The target was the ribosomal silencing factor RsfS from Chloroflexota.

Target sequence: MNQSLRDAAQDARLAVDLASEAIASDILLLDISTSSDFADYFVIMSASSVRQINSLSESIDKGLRDSGLTRHHKEGIASSGWVLLDFGDLIIHIFGIEQREHYNLESAWSQATEVIRLQ

Starting minibinder sequence: SYKEQYYEVKAFFIKYASINMKNATPEERAMYYKKREEFMNVIREDPELSEEEKEEKIKLIEERGEALEAAQ

Folding the sequences together gives this model.
Amino acid sequence: MNQSLRDAAQDARLAVDLASEAIASDILLLDISTSSDFADYFVIMSASSVRQINSLSESIDKGLRDSGLTRHHKEGIASSGWVLLDFGDLIIHIFGIEQREHYNLESAWSQATEVIRLQ
Amino acid sequence: SYKEQYYEVKAFFIKYASINMKNATPEERAMYYKKREEFMNVIREDPELSEEEKEEKIKLIEERGEALEAAQ
Repeated sequence: MNQSLRDAAQDARLAVDLASEAIASDILLLDISTSSDFADYFVIMSASSVRQINSLSESIDKGLRDSGLTRHHKEGIASSGWVLLDFGDLIIHIFGIEQREHYNLESAWSQATEVIRLQ
Repeated sequence: SYKEQYYEVKAFFIKYASINMKNATPEERAMYYKKREEFMNVIREDPELSEEEKEEKIKLIEERGEALEAAQ
């Protein structure tokens, strides 16, 4: 991928669109670039089942890959209720509904700018 | 490879850096510091970064850690 032609904010918005199209709930896009040098954006979402966590992971992976952005790493399995997809400057967090509430990830990053919030 | 290790360590660091440190067990706190040190080490070893870039990245990680400790 040619990084000089790529806009991480556009990649993050595409991830939000892909999540929304795949019927994820409680989608949140955070700009963490002022609090972190390892990434610019978190996209956080909730899934209603282990099957949906897997489906979201596959859909987002494919959609970003089709746009020219390849995943560097995946951490976690769907049955754990927290899957992380690392695309470099963009990090995707897919939670089960209970795990979304339990981990409350956005509170640990409360200094971040909330760019998009979809229910 | 170095890149595989980098992203593996990064993912663990992100997850432990995202827990609520006020309610963290001693084990969870220890794991956060362990993963933070591992991530800083892979940054130090990054062949594509200048020494200045390494220092800047490590400084930001340390400053956030200090802020988290102060909030406890």

All structures and binding outcomes described here were computed, and none was measured.

## Trial 1: Glutamine at position 60

The first mutation put glutamine in place of Leu60, a residue in the binder's third helix that rested against Ser36 and Asp37 in a target loop. Predicted binding was reduced, and the starting design remained the parent sequence. Glutamine kept both contacts, reached target Ser35 and formed a hydrogen bond to the Ser36 backbone. That bond may not have repaid the cost of removing water from the amide.

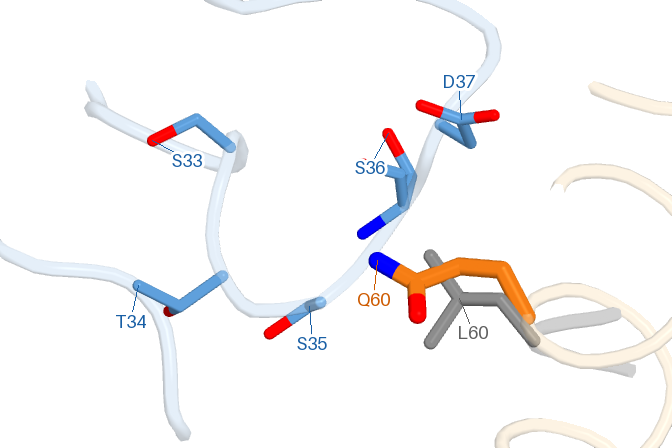
Glutamine (orange) in place of Leu60 (gray), with target residues Ser33 to Asp37 (blue). Here and below, any dashes link polar atoms that lie close in one sampled model; the discussion ignores those that don't recur across predictions.

## Trial 2: Lysine at position 60

Lysine was next tried in place of Leu60, beside the same target residues, Ser36 and Asp37. This left predicted binding essentially unchanged, and leucine was kept. Lysine preserved both contacts and donated hydrogen bonds to the target backbone at Ser33 and Ser36. Its long hydrocarbon stem may have replaced leucine more effectively than glutamine had.

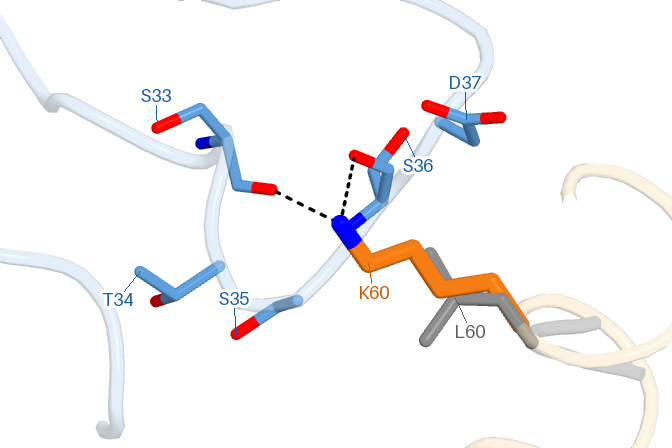
Lysine in place of Leu60, beside target residues Ser33 to Asp37.

## Trial 3: Phenylalanine at position 15

In the binder's first helix, phenylalanine was introduced in place of Lys15, which lay against target Glu75, Trp82 and Leu84 and hydrogen-bonded to the Trp82 backbone. The mutation was predicted to diminish binding and was dropped. The ring touched the same strand residues as well as Gly76, but it could not supply the hydrogen bond, a loss that probably outweighed the added packing.

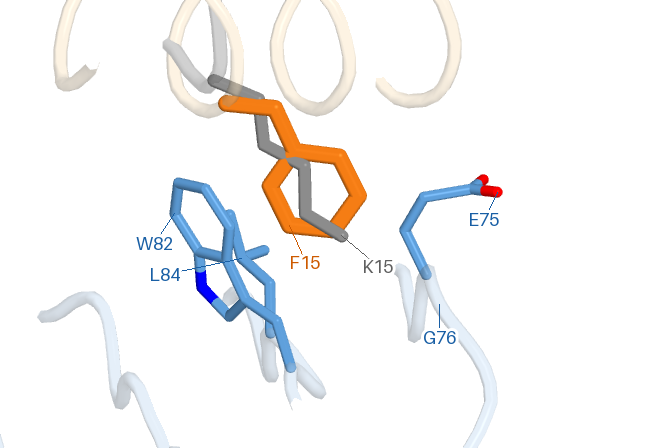
Phenylalanine in place of Lys15, with target Glu75, Gly76, Trp82 and Leu84.

## Trial 4: Histidine at position 64

Arg64, in the binder's third helix, contacted target Trp109 and formed a hydrogen bond to the backbone of Ala108. With histidine in place of Arg64, predicted binding was greatly improved, and this variant became the parent sequence. Histidine made the same interactions, so the contacts alone did not explain the gain. One possibility is that its compact ring gave up less freedom of motion on binding than the long arginine chain did.

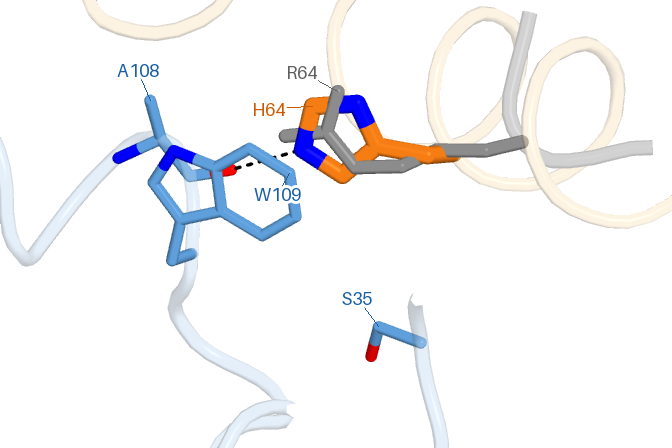
Histidine in place of Arg64, with target Ser35, Ala108 and Trp109.

## Trial 5: Lysine at position 14

This trial put lysine in place of Ile14, which projected from the binder's first helix into a hydrophobic patch formed by target Phe38, Phe42, Leu84 and Ile91. Predicted binding was sharply reduced, and isoleucine stayed. The variant could not be placed reliably on the target, leaving its contacts unknown. The likely cause was the cost of burying a charge among nonpolar side chains.

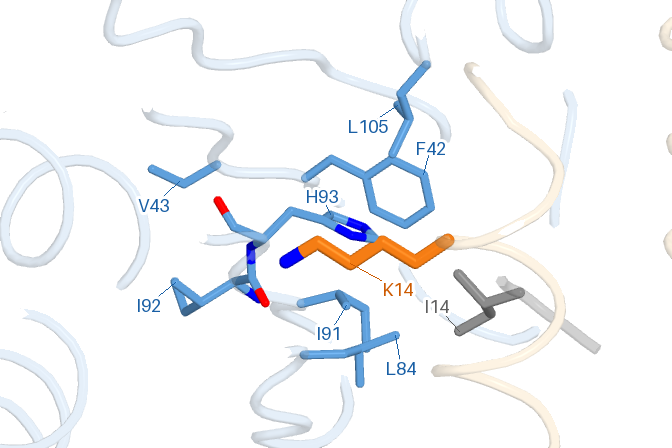
Lysine in place of Ile14, with the variant overlaid on the parent's pose near target Phe42, Leu84, Ile91 and His93.

## Trial 6: Arginine at position 15

Arginine was tested in place of Lys15, the binder residue that spanned target Glu75, Trp82 and Leu84. The exchange was predicted to diminish binding and was not adopted. Arginine retained the hydrogen bond to the Trp82 backbone and engaged Glu75 through a salt bridge and a backbone hydrogen bond, but it lost Leu84. Together with the phenylalanine result, this suggested that the site favored both the Trp82 bond and the Leu84 contact, a combination only lysine had provided.

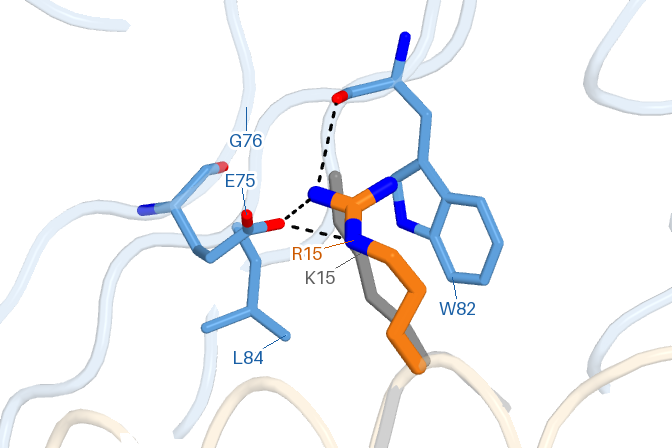
Arginine in place of Lys15, with target Glu75, Gly76, Trp82 and Leu84.

## Trial 7: Phenylalanine at position 17

Ala17, in the binder's first helix, only grazed target Ala108 and Trp109. Phenylalanine in place of Ala17 was predicted to diminish binding substantially, so the parent sequence stood. The ring settled against Trp109, but binder Glu8, Ser18 and Ile19 lost their respective contacts with target His73, Trp82 and Tyr103. Such widespread losses suggested that the extra bulk had shifted the helix on the target.

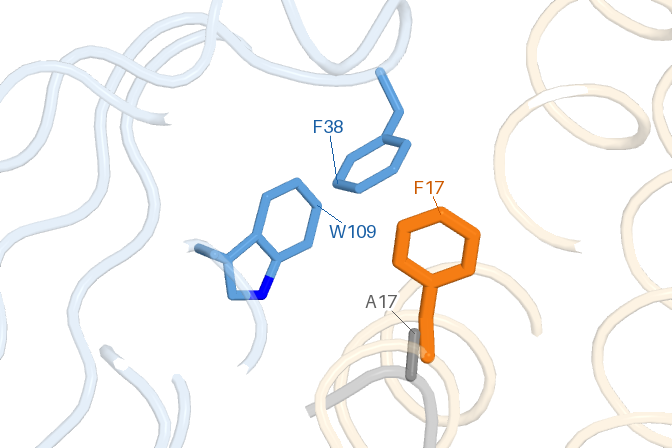
Phenylalanine in place of Ala17, with target Phe38 and Trp109.

## Trial 8: Tyrosine at position 64

The binder next received tyrosine in place of His64, which touched target Trp109 and hydrogen-bonded to the Ala108 backbone. Predicted binding was greatly reduced, and histidine was retained. Tyrosine made both interactions, although binder Leu60 lost contact with target Ser36. Because arginine and tyrosine are both longer than histidine, a shorter side chain may have let the third helix sit more comfortably.

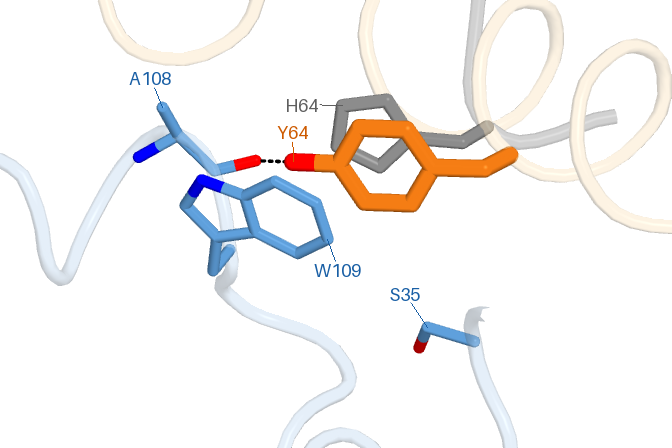
Tyrosine in place of His64, with target Ser35, Ala108 and Trp109.

## Trial 9: Leucine at position 14

Leucine in place of Ile14 altered the branching of the binder side chain facing target Phe38, Phe42, Leu84 and Ile91. Predicted binding was about the same, and the mutation was not carried forward. Leucine no longer reached Leu84 but kept the other contacts, while binder Ile19 met target Trp82 and binder Ile61 met target Phe38. The patch apparently tolerated a different aliphatic shape of the same size.

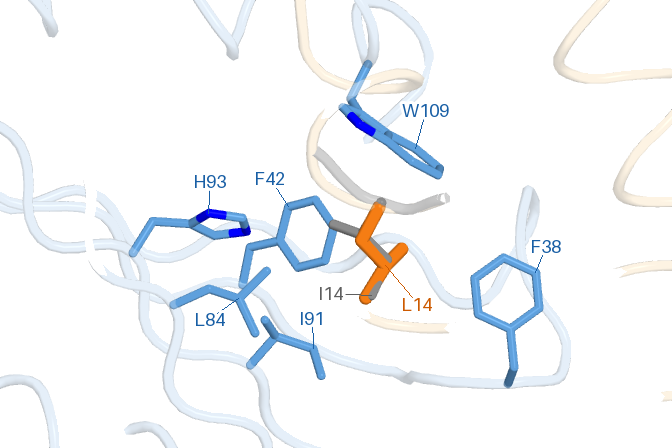
Leucine in place of Ile14, with target residues including Phe38, Phe42, Leu84 and Ile91.

## Trial 10: Proline at position 20

In the loop after the binder's first helix, proline was put in place of Asn20, which made only marginal contact with target His102 and Tyr103. The mutation was predicted to boost binding and joined His64 in the parent sequence. Proline nestled against target Asn104, Ser107 and Ala108. Binder Ile19 also gained contact with target Trp82, and binder Asn23 formed a hydrogen bond to the backbone of target His102. Proline restricts backbone rotation, so it may have held the loop in a suitable shape while adding a packing surface of its own.

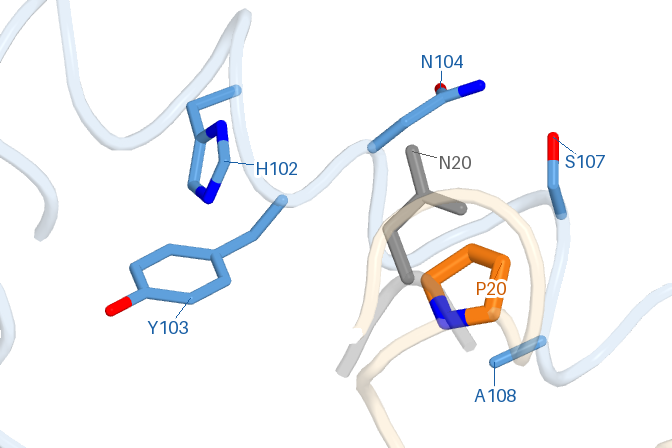
Proline in place of Asn20, with target His102, Tyr103, Asn104, Ser107 and Ala108.

## Trial 11: Arginine at position 56

Glu56, in the binder's third helix, had no persistent contact with the target. Arginine in place of Glu56 left predicted binding effectively unchanged and was not kept. The new side chain reached target Asp37 and formed a salt bridge. This perhaps added little because binder Lys57 already paired with that aspartate, and because water competes well with surface ion pairs.

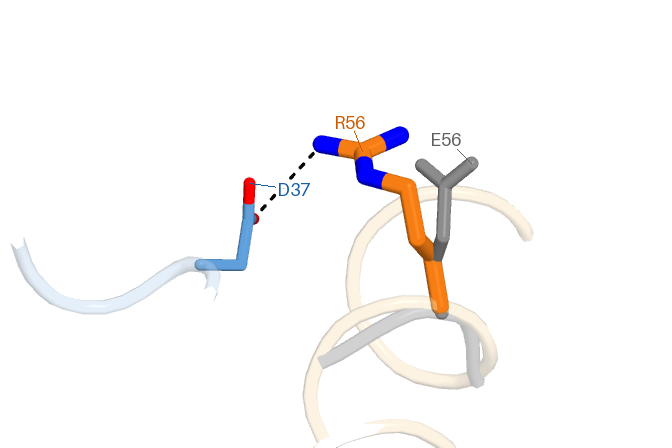
Arginine in place of Glu56, with target Asp37.

## Trial 12: Tryptophan at position 14

Tryptophan was introduced in place of Ile14, the binder residue seated among target Phe38, Phe42, Leu84 and Ile91. A large reduction in predicted binding followed, and the mutation was discarded. Of those partners, tryptophan kept only Phe38, touching target Ser36 and Trp109 instead of the rest. Binder Tyr7 lost target His73, binder Phe13 lost target Phe38, and binder Ala11 moved from target Glu75 to His73. Binder Glu28 and Ile43 found new partners in target Tyr103 and Phe38, respectively. The indole was probably too large for the patch and forced the interface to rearrange.

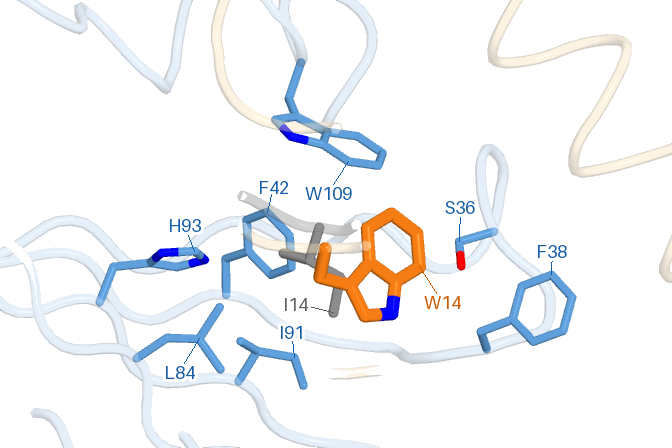
Tryptophan in place of Ile14, with target residues including Ser36, Phe38, Phe42, Leu84, Ile91 and Trp109.

## Trial 13: Aspartate at position 41

Aspartate in place of Asn41 added a negative charge to the binder's second helix, at a site with no stable target contact. There was no appreciable change in predicted binding, and asparagine remained. Aspartate likewise found no lasting partner, presumably because the position lay away from the interface.

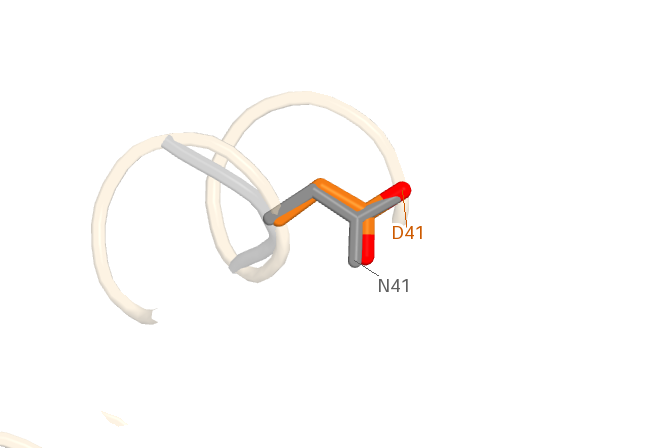
Aspartate in place of Asn41, with no target residue near enough to be shown.

## Trial 14: Lysine at position 60 revisited

Lysine was again put in place of Leu60, which in the current parent sequence touched target Ser35, Ser36 and Asp37. Predicted binding was once more roughly unchanged, so leucine stayed. This time lysine lay against Ser36 alone and hydrogen-bonded to the backbone of target Thr34. The polar interaction may have approximately balanced the lost packing.

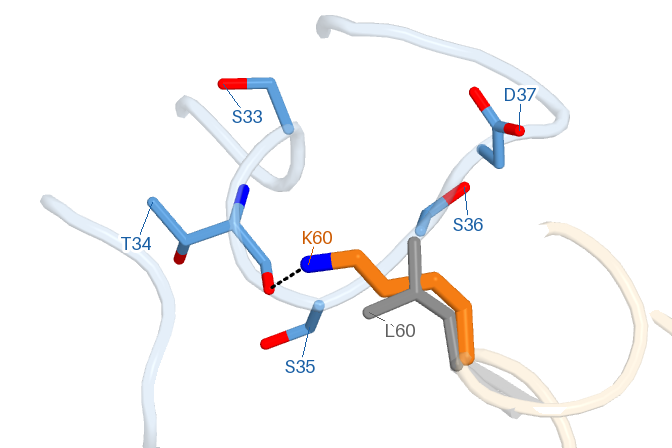
Lysine in place of Leu60, alongside target residues Ser33 to Asp37.

## Trial 15: Serine at position 11

Ala11, in the binder's first helix, sat against target Glu75. With serine in place of Ala11, predicted binding was little changed, and the parent sequence was retained. Serine touched both Glu75 and His73 of the target, while binder Tyr7 lost its own contact with His73. One contact seemed simply to have been traded for another.

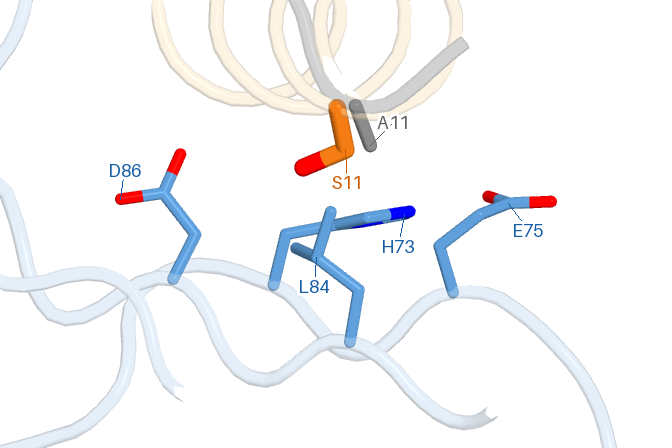
Serine in place of Ala11, with target His73, Glu75, Leu84 and Asp86.

## Trial 16: Leucine at position 20

Leucine was tried in place of Pro20, the binder loop residue resting on target Asn104, Ser107 and Ala108. The mutation was predicted to diminish binding strongly, and proline was kept. Leucine made no sustained contact with the target. The hydrogen bond from binder Asn23 to target His102 also disappeared, as did the contact between binder Leu60 and target Ser35. This supported the inference that proline contributed through its shape and rigidity more than through hydrophobicity.

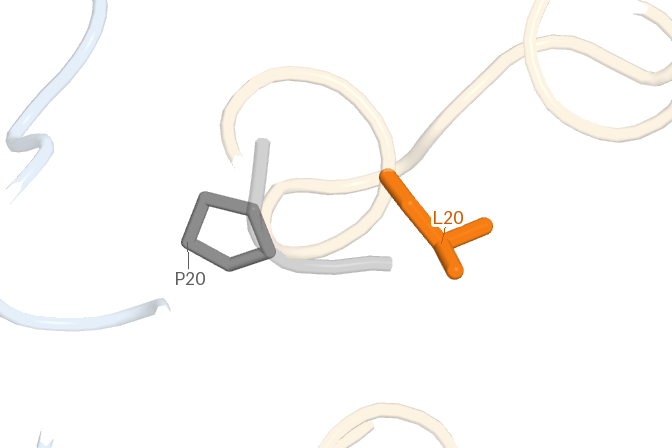
Leucine in place of Pro20, with the parent binder overlaid on the variant's pose and no target residue near enough to be shown.

## The resulting design and the preferences of RsfS

The best design carried histidine in place of Arg64 and proline in place of Asn20. Its predicted binding was greatly improved over that of the starting design, and its interface was modelled with confidence.

Final sequence: SYKEQYYEVKAFFIKYASIPMKNATPEERAMYYKKREEFMNVIREDPELSEEEKEEKIKLIEEHGEALEAAQ

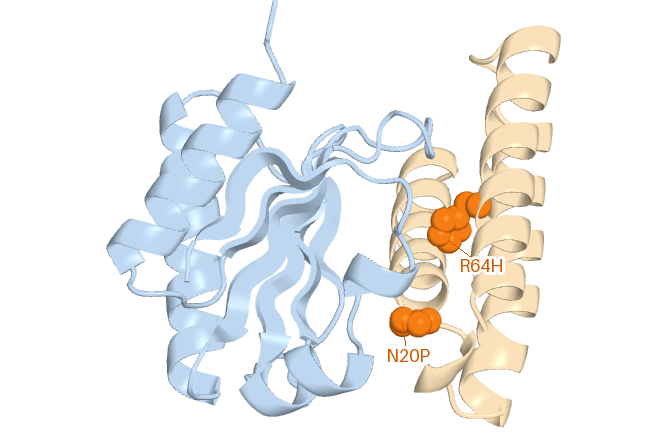
The whole final complex, with the target in pale blue, the binder in pale orange, and binder Pro20 and His64 as orange spheres.

The first helix carried much of the modelled interface. The predictions favored a medium-sized aliphatic residue, isoleucine or leucine, at binder position 14, facing the target's hydrophobic patch around Phe38, Phe42 and Ile91. They also favored lysine at position 15, which both bonded to the backbone of target Trp82 and touched Leu84, and the small alanine at position 17. Alanine and serine served similarly at position 11. Other interactions were present but never tested by mutation, including salt bridges from binder Lys10 and Lys57 to target Asp86 and Asp37, respectively, a hydrogen bond from binder Ser18 to target Trp109, and the packing of binder Phe13 and Phe39 against target Phe38.

Both predicted gains arose beside the target segment from His102 to Trp109, where the models preferred a rigid proline at binder position 20 and a compact histidine at position 64. Position 60 accepted leucine or lysine, whereas glutamine fared worse. The predictions argued against lysine or tryptophan at position 14, phenylalanine or arginine at 15, a bulky ring at 17, leucine at 20 and the longer arginine or tyrosine at 64. Overall, they favored side chains whose size and shape suited the site, and an added hydrogen bond or salt bridge was not in itself enough to improve predicted binding.